# Side-chain swaps in a minibinder against a Clostridium protein

The target was a regulator of ribonuclease activity B domain-containing protein from Clostridium.

Target sequence: MFKSINYKFKANIEKRERERLYLDTIKALKNAGSDLSKPHHIEHHFAVMHNCNITKMAESLKNEGYEVSEVYEETKEHGEKYYYFDGCKYCLVEPNIIFAESKRMTEIAAAFNEVYDGWGTKVE

Starting binder: MEKEKEIIEALKEYLKKYLPPEERIFFSKESILEVAEAAGFPDDPDAFYLVMSKWLEVAVEVVKEKRK

Modelled complex:
């Protein structure tokens, strides 16, 4: 069940599995044609269930130097509403930078009981 | 065998049609869940991990196709 999958993402091997996934994402950028010597506009994705947290999380991200994208709303099968937005920053796509930023994004989302959903960037 | 093929096809369709912009490499847990459901395997941990394991490979293929 998806509940158990979420526990695996949260649980004991989360850090190493997460780091492997990020390294694979960097490799995919190169394979898709990105010039990794250039800074990239990194987009950290957030999935928010509580409307009241949107402004609070955006303020937290802005205070840490991130640009916050426009919010996209989606209504799920059972009427639940999710709000999606990105925290964006221009940086080199280096493993240590990505690991540190993603850890920080996870902490920000956790402080509001919301979800850090991943990251991506445009192929440069 | 058949599950893997259905998942790869659903993933390719998702990345081609539902995710702008076309020249992005990204990863999203919510999108992985949506693809697994679209492939016919909601609430299936094996499907979730299979989508996750193929995500980046298919994403690169889609980007290269759209750059034509």
């Amino acid at each position: 069940m998806f509940k158990s999958i979420n526990y695996k993402f949260k649980a004991n091997i989360e850090k190493r599995e997460r780091e492997r996934l990020y390294l694979d994402t960097i490799k995919a950028l190169k394979n898709a044609g990105s010039d990794l010597s250039k800074p990239h506009h990194i987009e950290h994705h957030f999935a928010v269930m509580h409307n009241c947290n949107i402004t609070k999380m955006a303020e937290s991200l802005k205070n840490e130097g991130y640009e916050v994208s426009e919010v996209y709303e989606e209504t799920k099968e059972h009427g639940e509403k999710y709000y999606y937005f990105d925290g964006c920053k221009y940086c080199l796509v280096e493993p240590n930078i990505i690991f540190a930023e993603s850890k920080r994004m996870t902490e920000i989302a956790a402080a509001f009981n919301e979800v850090y959903d991943g990251w991506g960037t445009k192929v440069e | 065998m058949e599950k893997e093929k259905e998942i790869i096809e659903a993933l390719k369709e998702y990345l081609k049609k539902y995710l702008p912009p076309e020249e992005r490499i990204f990863f999203s847990k919510e999108s992985i869940l949506e693809v697994a459901e679209a492939a016919g395997f909601p609430d299936d941990p094996d499907a979730f991990y299979l989508v996750m394991s193929k995500w980046l490979e298919v994403a690169v293929e889609v980007v290269k196709e759209k750059r034509k």

Nothing was measured in a laboratory: every structure and outcome was computed.

## Ile25Pro and Phe41Tyr

The starting binder was the first template. Ile25, in its strand, packed against target Ala28, Leu29 and Ala32 and made a backbone hydrogen bond with Thr121; its loop residue Phe41 had no steady contact. With Ile25Pro and Phe41Tyr, predicted affinity fell sharply, and no reliable pose emerged. Proline lacks an amide hydrogen and probably disrupted strand pairing, although the swaps were not separated.

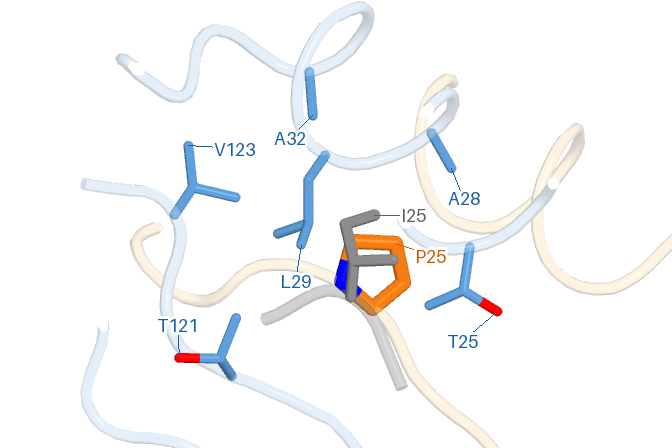
Ile25Pro overlaid on the template's pose near target Ala28, Leu29, Ala32 and Thr121, with the old side chain gray, the new orange and target residues blue. Each close-up shows one of several predicted models, with close polar atoms joined by dashes; only those that persist from model to model count as bonds in the text.

## Phe26Trp and Phe48Ile

The binder's strand residue Phe26 grazed target His45, Trp119 and Gly120, while Phe48, in its third helix, lay against Phe9. Phe26Trp with Phe48Ile made the binder stickier in the prediction, and this candidate became the template. Trp26 still only grazed the target and Ile48 made no steady contact. Elsewhere, binder Glu30, Tyr49 and Met52 gained contacts with target Tyr84, Glu17 and Leu21, respectively, suggesting an indirect benefit.

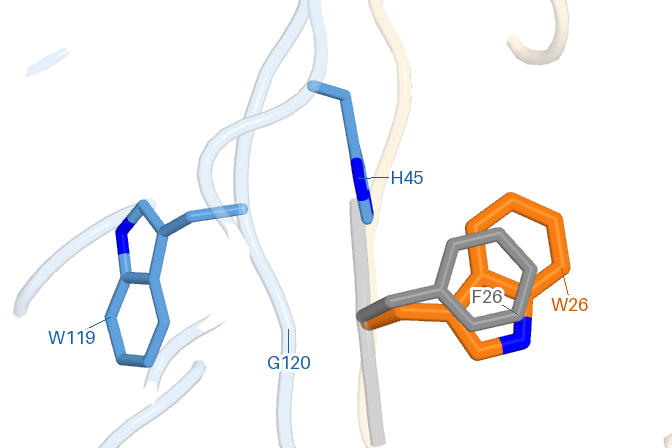
Phe26Trp beside target His45, Trp119 and Gly120.

## Glu34Tyr and Leu56Asp

Glu34, in the binder's second helix, formed a salt bridge with target Lys76 but sat near the like-charged Glu74. Binder Leu56, in the third helix, packed against target Asp24, Thr25 and Ala28. With Glu34Tyr and Leu56Asp, the modelled binder appeared to bind less tightly. Tyr34 lost the bridge. Asp56 hydrogen-bonded to target Thr25, but repulsion from Asp24 may have outweighed that gain.

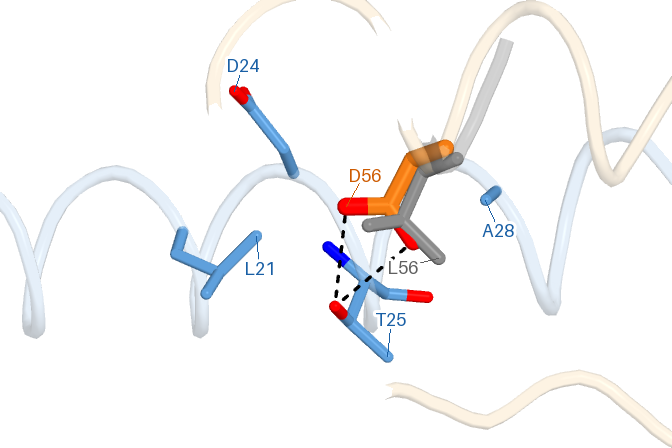
Leu56Asp beside target Leu21, Asp24, Thr25 and Ala28.

## Trp26Gln and Glu34Asp

The template's Trp26 skimmed the target, and its Glu34 paired with target Lys76. Introduced together, Trp26Gln and Glu34Asp impaired predicted binding. Gln26 hydrogen-bonded to target His45 and packed on Gly120, but Asp34 had no steady partner and binder Tyr49 left target Glu17. The new hydrogen bond apparently could not make up for the losses.

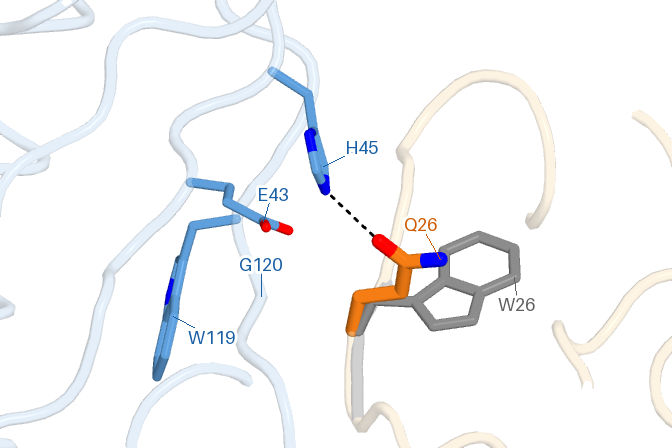
Trp26Gln beside target Glu43, His45, Trp119 and Gly120.

## Phe27Ile and Tyr49Leu

Phe27, in the binder's strand, lay against target Leu21, Tyr22, Thr25, Gly118 and Trp119, pairing with the last through its backbone. Binder Tyr49, in the third helix, rested on target Glu17. With Phe27Ile and Tyr49Leu, computed affinity fell. Ile27 kept only the Leu21 contact and Leu49 had no steady one. A branched side chain probably filled the site at 27 less well than a flat ring.

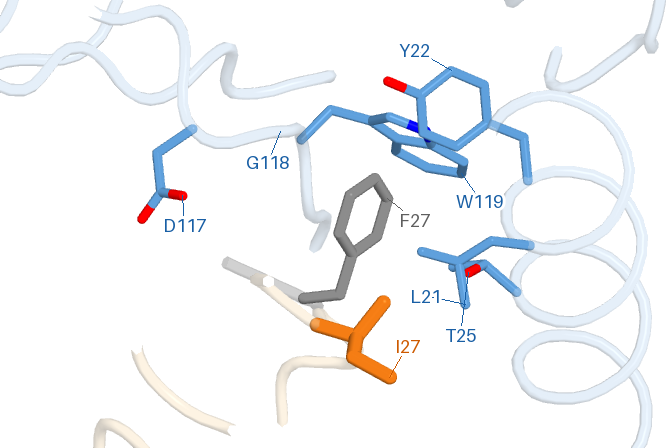
Phe27Ile among target Leu21, Tyr22, Thr25, Gly118 and Trp119.

## Phe27His and Glu34Asp

Binder Phe27 bridged the target's helix and strand, while Glu34 reached target Lys76. Phe27His with Glu34Asp left the binder about as sticky in the prediction, and the template was retained. His27 preserved the ring's contacts and added a hydrogen bond to target Thr25, whereas Asp34 hardly reached Lys76. Ring shape seemed to matter more than the salt bridge, though opposing effects could have cancelled.

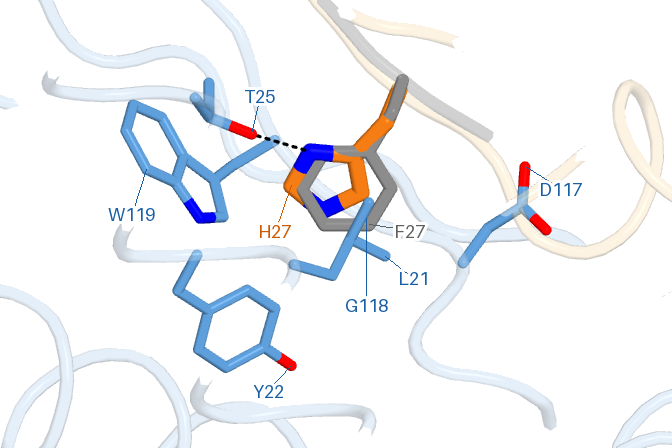
Phe27His among target Leu21, Tyr22, Thr25, Gly118 and Trp119.

## Ile25Val and Tyr49Arg

Binder Ile25 reached target Ala28, Leu29 and Ala32, and binder Tyr49 touched target Glu17. With Ile25Val and Tyr49Arg, the candidate was predicted to bind far less tightly. Arg49 formed a salt bridge with Glu17, but Val25 touched target Thr25 instead of Ala32, and binder Val60 and Lys64 both lost target Asn31. Shortening residue 25 may have loosened this end of the interface.

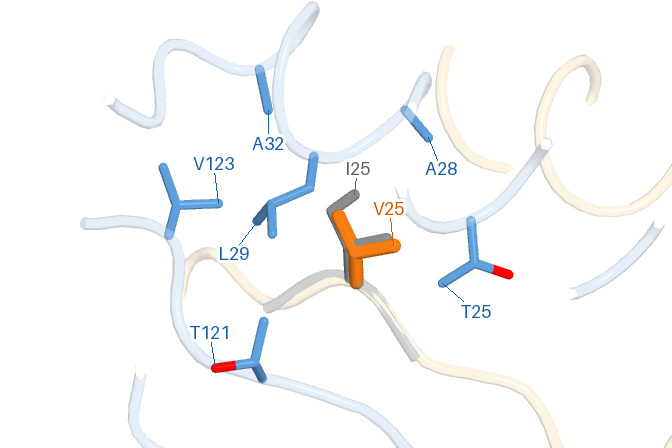
Ile25Val near target Thr25, Ala28, Leu29 and Ala32.

## Ile25Val and Leu56Val

Binder Ile25 and Leu56 both packed against the target helix bearing Ala28. Together, Ile25Val and Leu56Val impaired modelled binding. Val25 again missed target Ala32, Val56 lost Ala28, and binder Val60 lost both Ala28 and Asn31. Both Val25 candidates also lost the packing of binder Arg24 on target Thr121, which suggested that isoleucine's extra carbon helped seat the strand.

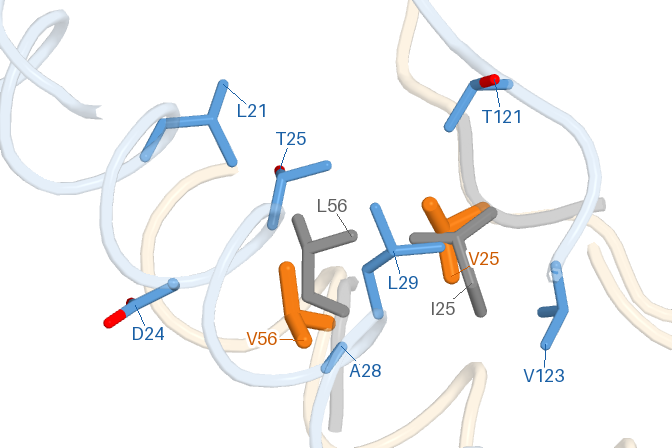
Ile25Val and Leu56Val near target Asp24, Thr25, Ala28 and Leu29.

## Arg24Asn and Tyr49Leu

The binder's strand residue Arg24 formed a salt bridge with target Glu43 and packed on Thr121 and Lys122; binder Tyr49 met target Glu17. With Arg24Asn and Tyr49Leu, predicted affinity dropped steeply, leaving no dependable pose. Leu49 had appeared in a milder loss earlier, so suspicion fell on the short, uncharged asparagine, which could not replace the salt bridge.

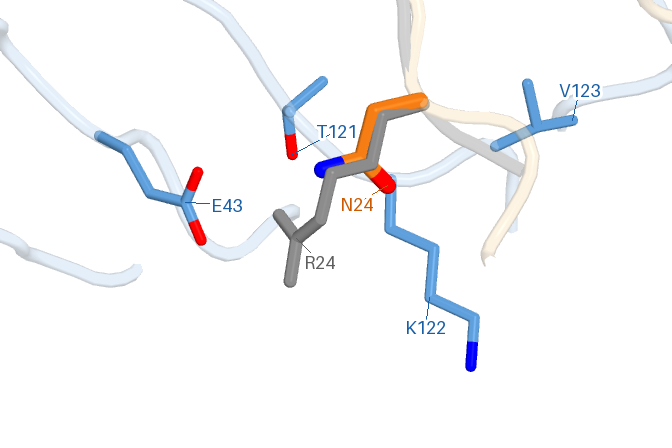
Arg24Asn near target Glu43, Thr121, Lys122 and Val123.

## Glu23Tyr and Ile25Met

The binder's loop residue Glu23 packed against target Val123 and shared a backbone hydrogen bond with it, while binder Ile25 paired with target Thr121. Glu23Tyr with Ile25Met rendered the binder much less sticky in the prediction. No trustworthy pose remained to explain why. Flexible methionine may have lacked isoleucine's fit, but the tyrosine could also have been responsible.

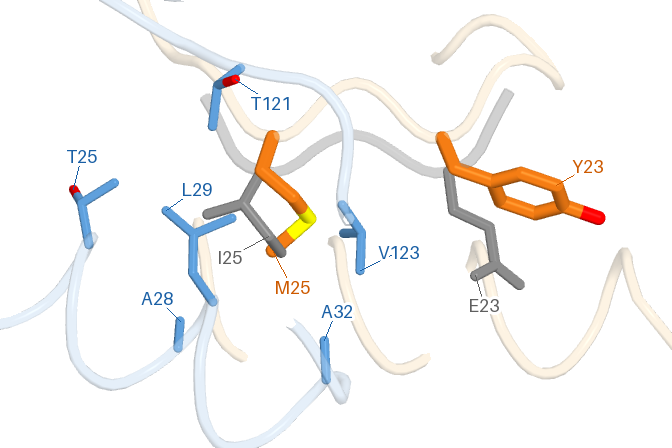
Glu23Tyr and Ile25Met near target Ala28, Leu29, Thr121 and Val123.

## Ser28Asn

Ser28, in the binder's strand, hydrogen-bonded to target Asp117. With Ser28Asn alone, the modelled binder appeared to bind far less tightly. Asn28 only brushed Asp117, and neighbouring binder Phe27 lost its packing on target Tyr22 and Gly118 and its backbone bond to Trp119. The small hydroxyl side chain probably held the strand in place in a way the larger amide could not.

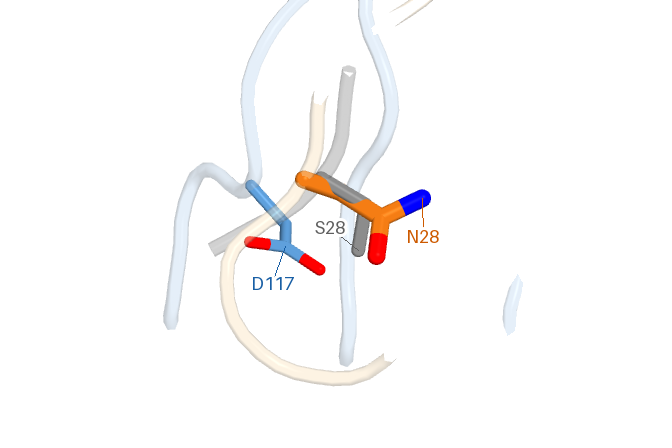
Ser28Asn beside target Asp117.

## Ile25Trp and Phe27Ser

Binder Ile25 and Phe27 each packed on the target's helix and paired with its strand. When introduced, Ile25Trp and Phe27Ser severely impaired predicted binding, and the candidate could not be placed with confidence. Tryptophan plausibly crowded one site while serine left the other empty.

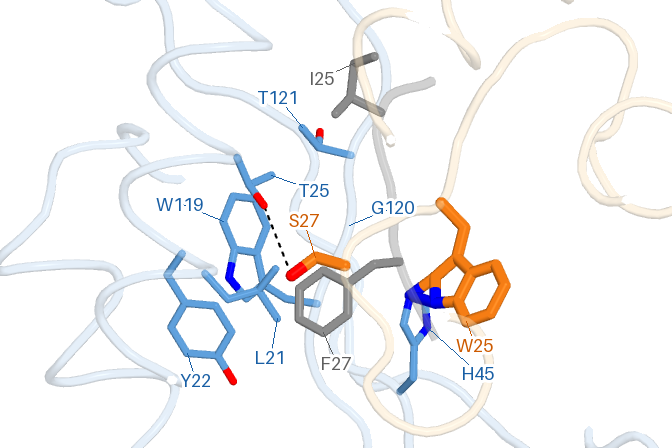
Ile25Trp and Phe27Ser near target Leu21, Tyr22, Thr25, Trp119 and Thr121.

## Glu34Gln and Leu56Ile

Binder Glu34 paired with target Lys76, and binder Leu56 covered target Asp24, Thr25 and Ala28. With Glu34Gln and Leu56Ile, expected affinity fell. Neutral Gln34 scarcely met Lys76, and Ile56 traded Ala28 for Leu21. Binder Ile25 and Val60 lost target Ala32 and Ala28, respectively. As with valine, branching close to the backbone at 56 may have disturbed the packing between helices.

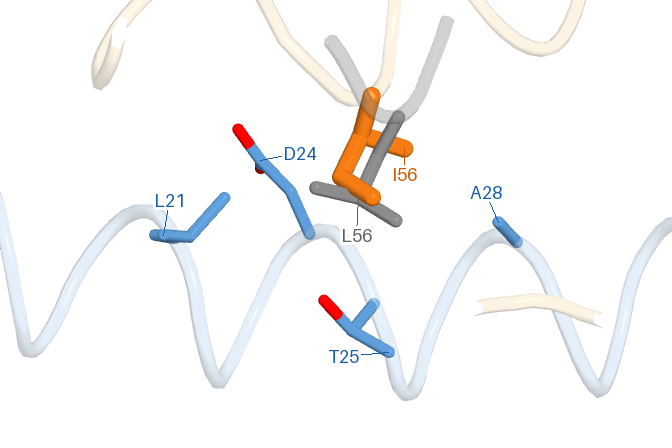
Leu56Ile beside target Leu21, Asp24, Thr25 and Ala28.

## Tyr49Phe and Val60Ile

Along the binder's third helix, Tyr49 touched target Glu17 and Val60 packed on target Ala28 and Asn31. Tyr49Phe with Val60Ile made the binder far less sticky by computation, with no convincing pose. Extra bulk at 60 or the missing hydroxyl at 49 might have mattered, but no contacts were available to distinguish them.

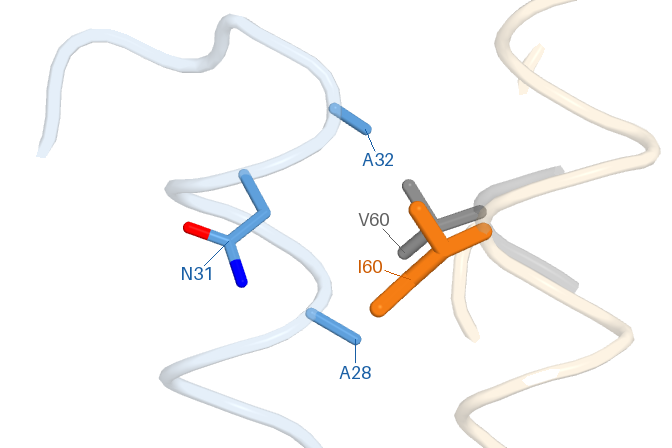
Val60Ile near target Ala28, Asn31 and Ala32.

## Lys29Phe

Lys29, in the binder's second helix, hydrogen-bonded to the backbone of target Tyr116, packed on Asp117 and bonded to that residue through its own backbone. With Lys29Phe, the binder was predicted to bind more tightly, and this candidate became the template. Phe29 gave up the Tyr116 bond but kept the Asp117 contacts and added packing on target Arg18 and Leu21. Binder Leu56 also gained Leu21. The ring probably buried nonpolar surface that lysine had left uncovered.

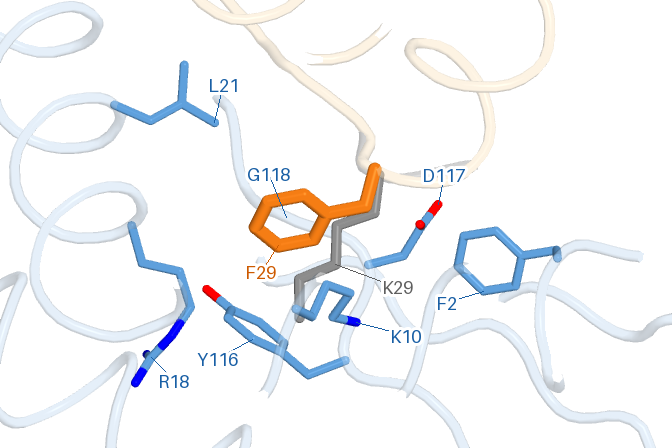
Lys29Phe near target Arg18, Leu21, Tyr116 and Asp117.

## Ile25Glu and Arg67Val

Binder Ile25 occupied the nonpolar patch of target Ala28, Leu29 and Ala32, while binder Arg67, in a loop, hydrogen-bonded to the Ala32 backbone. Introducing Ile25Glu and Arg67Val greatly impaired predicted binding and gave no reliable pose. Burying a carboxylate in that patch was probably costly, and valine had no side-chain donor to replace arginine's.

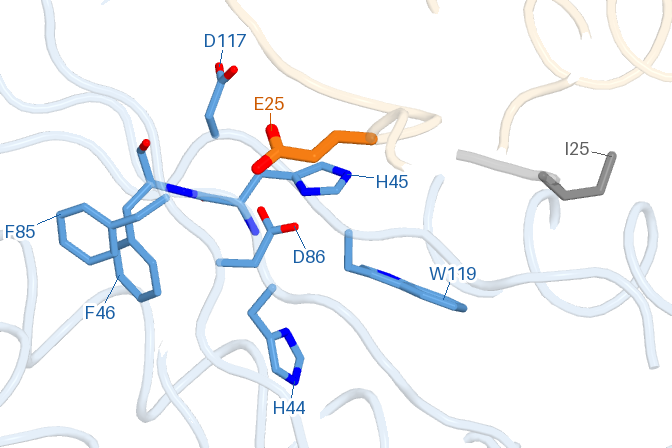
Ile25Glu overlaid on the template's pose, with target His44, His45, Phe46, Asp117 and Trp119.

## Tyr49Arg and Leu56Ala

In this template, Tyr49 packed on target Ile13 and Glu17, and Leu56 on target Leu21, Asp24, Thr25 and Ala28. With Tyr49Arg and Leu56Ala, predicted affinity rose, and both swaps were kept. Arg49 formed a salt bridge with Glu17 and a hydrogen bond to the target's Asn12 backbone; Ala56 touched only Asp24. The polar contacts may have helped, and alanine may have let the helix settle. Neither swap was isolated, and Arg49 had fared badly alongside Val25, so context probably mattered.

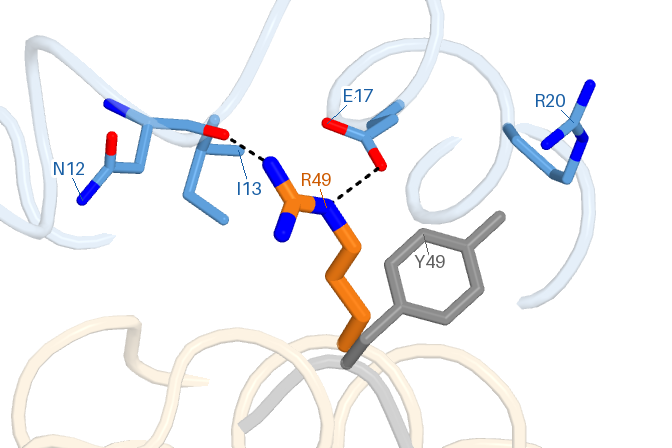
Tyr49Arg near target Asn12, Ile13, Glu17 and Arg20.

## What the predictions favored

The best design carried Phe26Trp, Lys29Phe, Phe48Ile, Tyr49Arg and Leu56Ala. It had a confidently modelled interface and was predicted to bind far better than the starting binder.

Final binder: MEKEKEIIEALKEYLKKYLPPEERIWFSFESILEVAEAAGFPDDPDAIRLVMSKWAEVAVEVVKEKRK

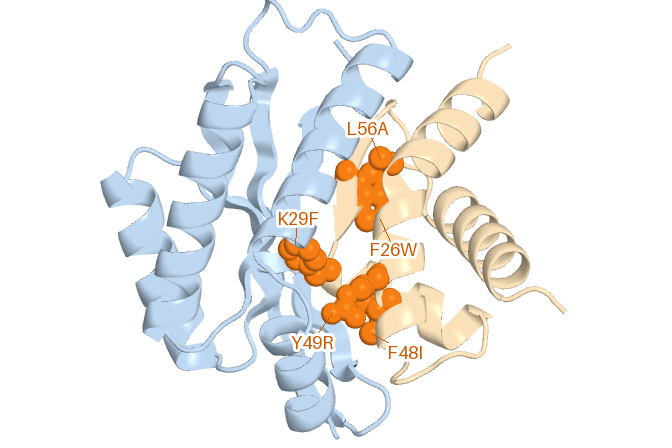
The final complex, with the target pale blue, the binder pale orange and side chains that differ from the start as orange spheres.

The predictions favored a binder whose residues 23 to 29 paired, backbone to backbone, with target Asp117 to Val123. Along this stretch, they favored arginine at 24 facing target Glu43, isoleucine at 25 against Ala28, Leu29 and Ala32, a flat ring at 27, serine at 28 beside Asp117, and phenylalanine at 29 against Arg18 and Leu21. Only the preferences at 28 and 29 rested on single swaps.

Around this core, the best design placed tryptophan at 26, Glu30 against target Lys76 and Tyr84, Arg49 against target Glu17, and compact Ala56 and Val60 along the target's helix. Binder Glu34 no longer made a steady contact. The predictions argued against replacing Ile25, removing the ring at 27, changing Ser28 to asparagine, or putting aspartate, valine or isoleucine at 56. New hydrogen bonds and salt bridges did not rescue candidates whose central packing had slipped.